Q: The target is an SRPBCC family protein from Paenibacillus.

Target sequence: MRFEMQSVMNSSPEELWRYLSDTRIFRQVAAPLMTFESMDHKGLPANWAEGKSYKLAMRAFGVVPLGHHSITFVAIDEHSRSVKTRETGLLIRSWRHTMKVVVDSNDKTIFRDELDVRNGLLTWPTFVGAYLFFGYRHWRFKRLIDKGVLAEDRE

Starting nanobody, numbered sequentially like the target: EVQLVESGGGLVQPGGSLRLSCAASGVTGSITTMGWFRQAPGKGREFVATHKSYSNGGRTNYADSVKGRFTISRDNAGNSVYLQMNSLRAEDTAVYYCLFVILYRDRRYAIYRYWGQGTQVTVSS

This is the structural model for those sequences.
């Protein structure tokens, strides 16, 4: 099953692209609905790296364990501002995710998520859960961008 | 080195007005956001208003508690942000901090927040 979701973001495309590369912001935008903790004792690097896989423990509302989740960053294209991931988990067989930063004809910055999920008999429930999660993620990302709270403090 | 200088705080009666100013110096990157946060004693730092400085026009955002009473504006030439505070109430008493968010292309697109030292606003009869 496939869907596409997009939102207008009140940022430059460069600002939004920098936020998408940041592993801290990934976790910040998902919380508190979904929390992700690195299973590597060294934690996550500051930025996602092309060709790397990251193993995460996933929890709903910070408390309900949803098992292990593996995210592979298949491609990170700076020119097209596109990130492609392939994700797997205990109950997830195929999860192909693309994030894009697009500028429309009116110079508006667009955040676009594209998802192709296939999970056998669980495909429909997985698709509904993903749709709701991405809806939350788009709403929260926009809210945090508007408040200017995603950047790190300069110390 | 980026430095933020706040001014305009003080003591004012309920219903009064103040205008806060914040000027940035030493800016070598692109300013993406200017704004104001406030902190009352014993509370966390609270969002007040932002002005997003991308493309033409920009966009302003306000906390619900200040909509219609506070106005954020900027001076394009001087890298300055202003907060006009009207119809002030006792609950507006706080230390007000200005915020600048700056993007640096030459530093792998680093984005940092810079805070001012704060200026006290006291609304009391």
């Amino acid at each position: 099953m496939r869907f596409e979701m997009q939102s207008v973001m009140n940022s430059s495309p460069e600002e939004l692209w920098r936020y998408l590369s940041d592993t801290r912001i990934f976790r910040q935008v998902a919380a508190p609905l979904m929390t992700f903790e690195s299973m590597d004792h060294k934690g996550l690097p500051a930025n996602w790296a092309e060709g790397k896989s990251y193993k995460l423990a996933m929890r709903a509302f910070g408390v309900v364990p949803l098992g292990h989740h593996s995210i592979t960053f298949v491609a990170i294209d700076e020119h097209s501002r596109s990130v492609k991931t392939r994700e797997t988990g205990l109950l997830i067989r195929s999860w192909r995710h693309t994030m894009k930063v697009v500028v429309d004809s009116n110079d508006k910055t667009i955040f676009r998520d594209e998802l192709d999920v296939r999970n056998g008999l669980l495909t429909w429930p997985t698709f509904v859960g993903a749709y709701l999660f991405f809806g939350y993620r788009h709403w929260r990302f926009k809210r945090l961008i508007d408040k200017g709270v995603l950047a790190e403090d300069r110390e | 080195e980026v430095q933020l200088v706040e001014s305009g705080g003080g003591l004012v009666q309920p219903g009064g007005s103040l205008r806060l100013s914040c000027a940035a110096s030493g800016v070598t990157g692109s300013i993406t956001t200017m704004g104001w946060f406030r902190q009352a004693p014993g509370k966390g730092r609270e969002f007040v208003a932002t002005h997003k400085s991308y493309s033409n026009g920009g966009r302003t955002n306000y906390a619900d508690s200040v909509k219609g009473r506070f106005t954020i504006s900027r001076d394009n030439a001087g890298n300055s942000v202003y907060l006009q505070m009207n119809s002030l109430r006792a609950e507006d008493t706080a230390v007000y901090y200005c915020l600048f968010v700056i993007l640096y292309r030459d530093r792998r697109y680093a984005i940092y927040r810079y805070w001012g030292q704060g200026t006290q606003v006291t609304v009391s009869s």

A: All structures and binding outcomes here are computed by a model, not measured.

Q: Round one gives the binder phenylalanine in place of Tyr54 and histidine in place of Arg108. What happens?

A: The design is predicted to bind better and becomes the parent sequence. In CDR2, the ring at 54 loses its hydroxyl and its contact with target Ser12, but stays against Asn10 and Ser11 of the same loop. Position 108, in CDR3, only grazes target Arg18 before and after. Removing a positive charge there might help, though neither edit is tested alone.

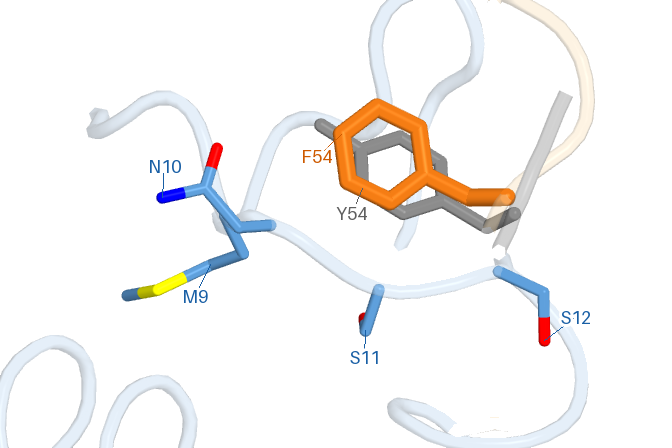
Phenylalanine in place of binder Tyr54 near target Met9 to Ser12, with the old side chain gray, the new one orange and target residues blue. The close-ups each come from a single predicted structure, whose polar contacts are dashed; only those that persist from model to model count as bonds in the text.

Q: What about isoleucine in place of Lys52, valine in place of Gly58 and valine in place of Ile111?

A: Predicted affinity increases, and all three are carried forward. In CDR2, position 52 gives up a salt bridge to target Glu15 and a hydrogen bond to the Ile145 backbone, while still touching Asn10 and Asp146. Binder Thr32 now hydrogen-bonds to Glu15, perhaps compensating. Val58 makes no lasting contact, and Val111 in CDR3 keeps isoleucine's target neighbors: Glu15, Arg18, Tyr19 and Ala151. The credit cannot be divided.

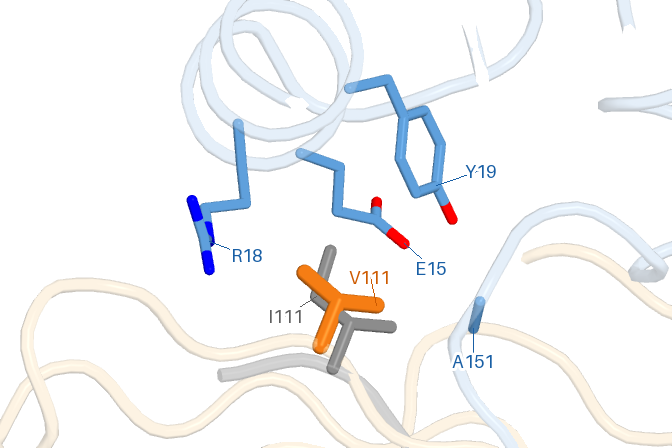
Valine in place of binder Ile111, with target Glu15, Arg18, Tyr19 and Ala151.

Q: And leucine in place of Val101?

A: Predicted binding is about the same, so the parent sequence stays. Either side chain at this CDR3 position rests against target Ala151. The extra carbon seems to fit without finding a new partner.

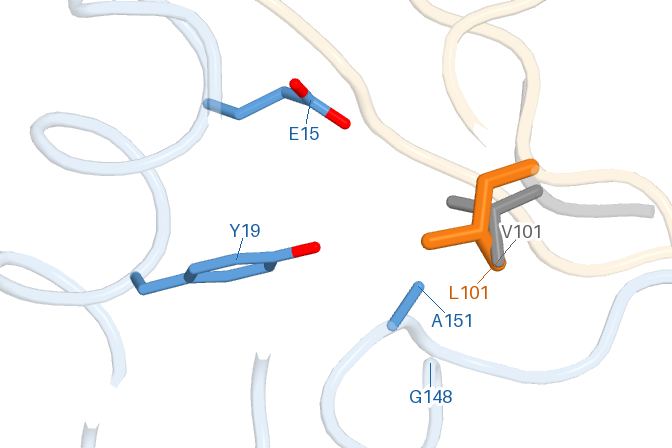
Leucine in place of binder Val101, with target Glu15, Tyr19, Gly148 and Ala151.

Q: How does asparagine in place of Gly57 fare?

A: It comes out ahead in the prediction and joins the parent sequence. Glycine made no sustained contact from this spot in CDR2, whereas asparagine hydrogen-bonds to Lys108 and the backbone of Asp107 on a target strand. Its amide can both donate and accept hydrogen bonds, which probably explains the gain. Binder Asn56 loses its hold on that region, while Phe54 regains target Ser12.

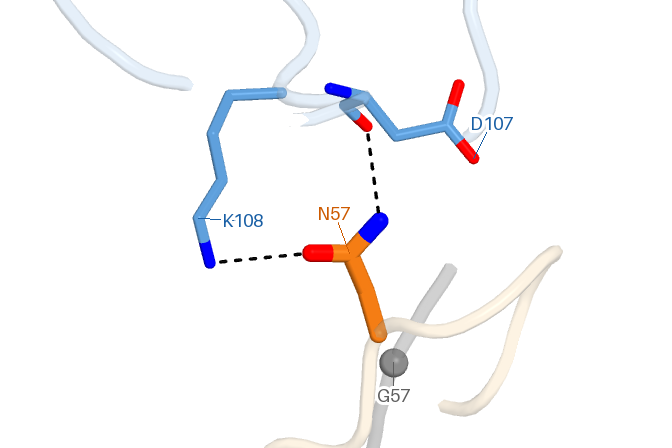
Asparagine in place of binder Gly57, with target Asp107 and Lys108.

Q: Next, phenylalanine in place of Leu103 and serine in place of Asp106?

A: This is a poorer predicted binder, and both CDR3 edits are dropped. Phenylalanine lies against target Glu14 and Glu15, as leucine did, and position 106 stays clear of the target. Binder Tyr109 loses contact with Glu14. A bulky ring may sit less well on this helix, or the serine may alter the loop, but the contacts do not settle it.

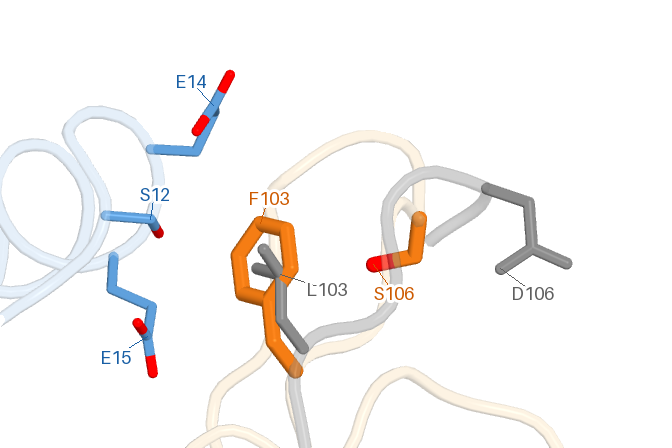
Phenylalanine in place of binder Leu103 and serine in place of Asp106, with target Ser12, Glu14 and Glu15.

Q: What follows from phenylalanine in place of Tyr109 and tyrosine in place of Arg113?

A: Predicted affinity decreases sharply, and neither is kept. The model cannot place this binder reliably, so only the old contacts are informative. Tyr109 lay against target Glu14 and Arg18. Arg113 ran along the target's C-terminal loop, with a salt bridge to Asp153 and hydrogen bonds to the backbone of Val149, Glu152 and Arg154. Tyrosine cannot supply that salt bridge, making it the likelier cause.

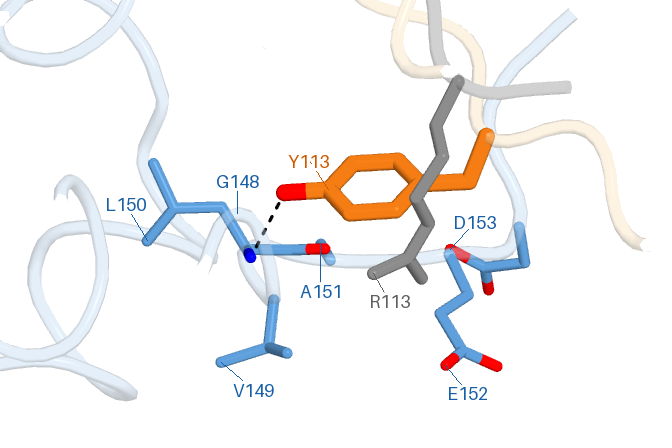
Tyrosine in place of binder Arg113, with target Gly148 to Asp153.

Q: What does phenylalanine in place of Tyr112 do?

A: The prediction is essentially level, and the parent sequence stands. Both rings at this CDR3 position lean on target Glu152 and Arg154, so the hydroxyl appears dispensable.

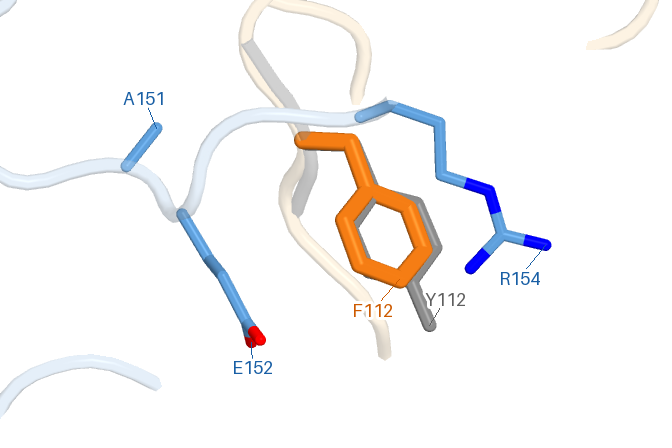
Phenylalanine in place of binder Tyr112, with target Ala151, Glu152 and Arg154.

Q: And isoleucine in place of Tyr109?

A: It is predicted to bind about as well and is not adopted. Isoleucine still touches target Glu14, and a hydrogen bond from its backbone to Arg18 replaces tyrosine's packing there. An aromatic ring seems unnecessary at 109, which adds to the suspicion that losing Arg113 drove round six.

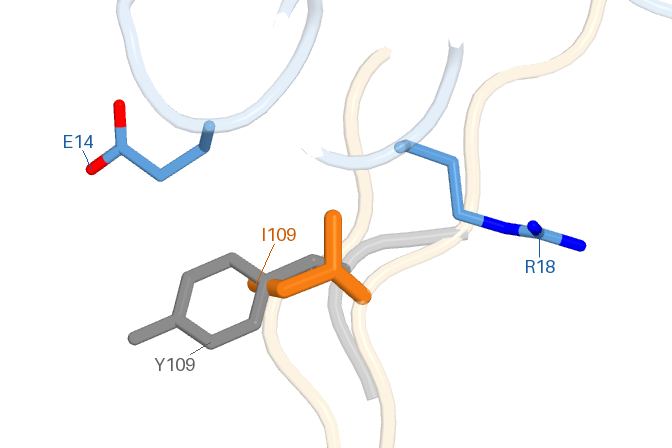
Isoleucine in place of binder Tyr109, with target Glu14 and Arg18.

Q: Suppose the binder has tyrosine in place of Phe54 and asparagine in place of Tyr109?

A: Predicted affinity hardly moves, leaving the parent sequence as it is. Tyr54 covers target Asn10 to Ser12 and adds a hydrogen bond to the Met9 backbone. Asn109 keeps target Glu14 but loses Arg18. The edits could offset each other, or both positions may simply tolerate these swaps.

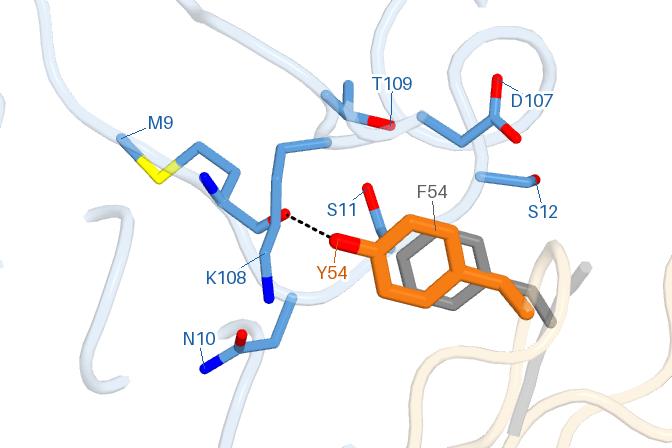
Tyrosine in place of binder Phe54, with target Met9 to Ser12 and Asp107 to Thr109.

Q: How about glutamine in place of Thr50?

A: The design falls far behind in the prediction and is discarded. Threonine, in CDR2, hydrogen-bonded to the backbone of target Asp146 and sat against Lys147. Glutamine bonds to the Asn10 backbone instead, and the binder shifts, separating its Thr32 from target Glu15 and its Phe37 from Val149. The longer side chain probably cannot make threonine's close approach to that helix.

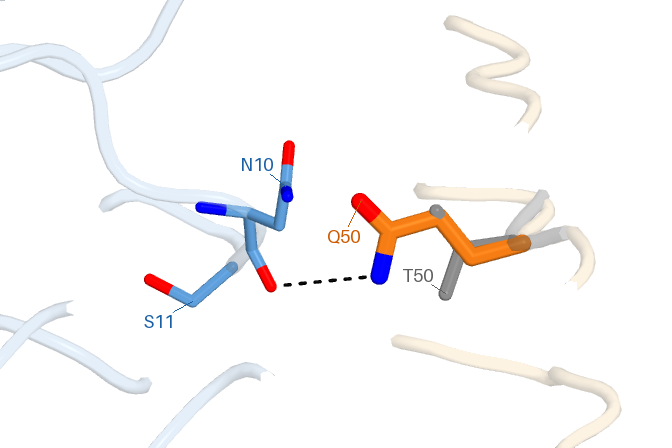
Glutamine in place of binder Thr50, with target Asn10 and Ser11 and the old binder laid onto the new pose.

Q: Now tyrosine in place of Thr32, tyrosine in place of His108 and leucine in place of Val111?

A: Together they are predicted to bind much worse, so none is retained. Tyr32, in CDR1, hydrogen-bonds to target Glu15 as threonine did, and also to Tyr19. Tyr108 brushes target Asn47 instead of Arg18. Leu111 keeps target Tyr19 but leaves Glu15 and Arg18 for Ala151 and Glu152. The binder moves, and its Thr50 loses the bond to target Asp146. Added bulk may displace it, though no single edit can be blamed.

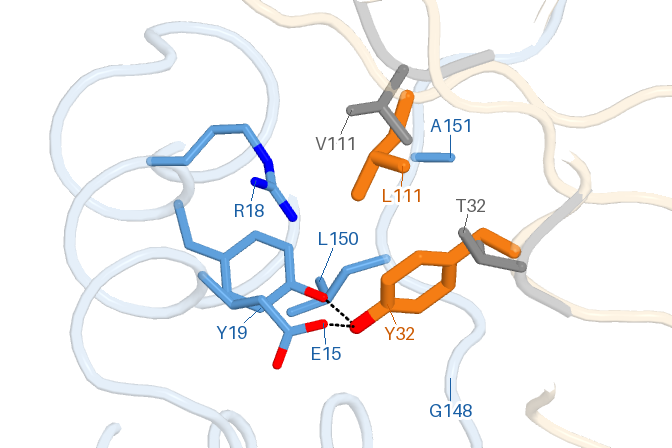
Leucine in place of binder Val111 and tyrosine in place of Thr32, with target Glu15, Arg18, Tyr19, Gly148, Leu150 and Ala151 and the old binder laid onto the new pose.

Q: What comes of alanine in place of Ser55?

A: There is no real change in predicted binding, and serine stays. It had no regular target partner, and alanine only skims target Asp107, so this CDR2 position seems peripheral.

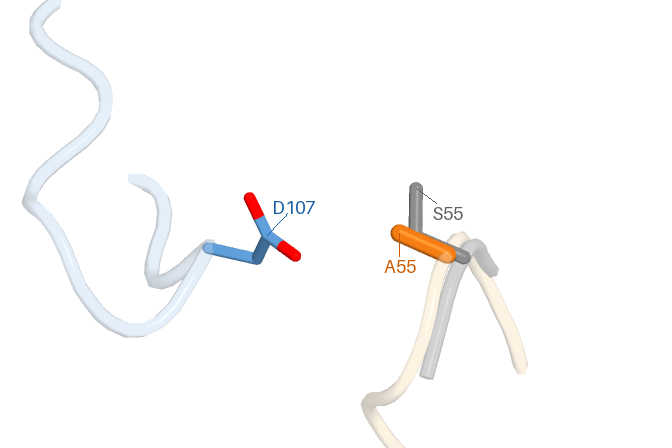
Alanine in place of binder Ser55, with target Asp107.

Q: And glycine in place of Val101, with phenylalanine in place of Leu103?

A: That makes a far poorer predicted binder, and the parent sequence is unchanged. Glycine loses valine's contact with target Ala151, while Phe103 again meets Glu14 and Glu15. The drop exceeds that of round five, which also had Phe103. This suggests that removing the side chain at 101 leaves a gap or loosens CDR3.

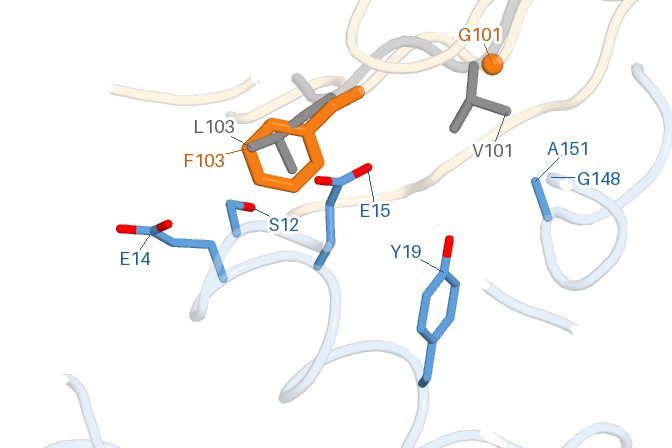
Phenylalanine in place of binder Leu103 and glycine in place of Val101, with target Ser12, Glu14, Glu15, Tyr19, Gly148 and Ala151.

Q: What about aspartate in place of Thr50, alanine in place of Arg105 and isoleucine in place of Tyr112?

A: Predicted affinity decreases greatly, and all three are set aside. The binder docks differently, with Asp50 bonding to target Ser12 rather than Asp146. In CDR3, Ala105 cannot form arginine's salt bridge to target Glu14, and Ile112 trades Glu152 and Arg154 for a faint contact with Gly148. Any could matter, though both replacements of Thr50 coincide with a changed pose.

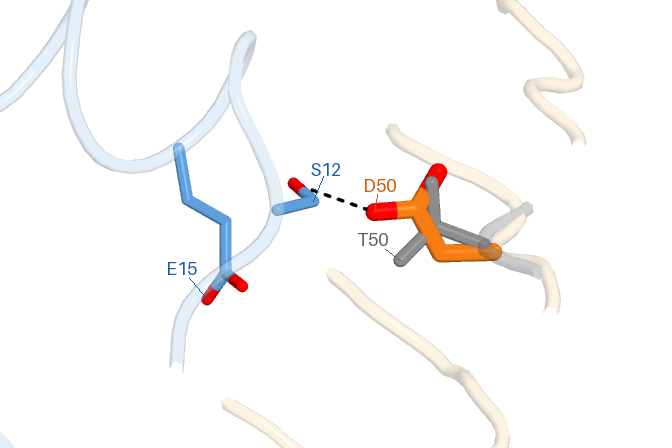
Aspartate in place of binder Thr50, with target Ser12 and Glu15 and the old binder laid onto the new pose.

Q: And asparagine in place of Phe54, with isoleucine in place of Val111?

A: This pair comes out far behind in the prediction and is not kept. Asn54 touches only Ser11 of the target's Asn10 to Ser12 stretch, and binder Asn57 loses its hydrogen bonds to target Asp107 and Lys108. Ile111 keeps valine's contacts and adds target Ala151, which binder Val101 loses. Since earlier parent sequences carried Ile111, losing the ring at 54 is the more plausible cause.

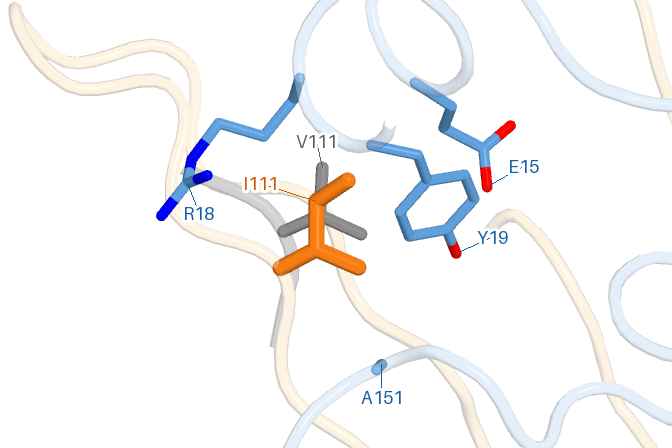
Isoleucine in place of binder Val111, with target Glu15, Arg18, Tyr19 and Ala151.

Q: Which design is best overall?

A: The parent sequence from round four, carrying Ile52, Phe54, Asn57, Val58, His108 and Val111. It is predicted to bind far better than the start, with a confidently modelled interface.

Its sequence: EVQLVESGGGLVQPGGSLRLSCAASGVTGSITTMGWFRQAPGKGREFVATHISFSNNVRTNYADSVKGRFTISRDNAGNSVYLQMNSLRAEDTAVYYCLFVILYRDRHYAVYRYWGQGTQVTVSS

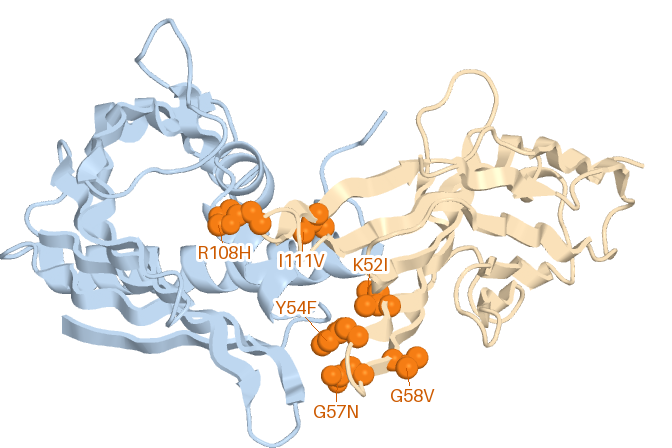
The whole final complex, with the target pale blue, the binder pale orange and side chains that differ from the start as orange spheres.

Q: What does this target want from a binder?

A: In CDR2, the predictions favor a short threonine at 50 bonding to the target's Asp146 backbone, an aromatic ring at 54 over Asn10 to Ser12, and asparagine at 57 reaching Asp107 and Lys108. In CDR3, they favor valine or leucine at 101 against target Ala151 and, judging from combined edits, arginine at 113 along the C-terminal loop. Binder Thr32, Leu103, Arg105 and Val111 meet the target helix bearing Glu14 and Glu15, though none is tested alone.

Binder positions 55 and 109 look tolerant, and 112 accepts either tyrosine or phenylalanine. The predictions argue against glutamine at 50 and, less directly, against aspartate there, removing the ring at 54, the side chain at 101 or the charge at 113, and adding bulk against the Glu15 helix.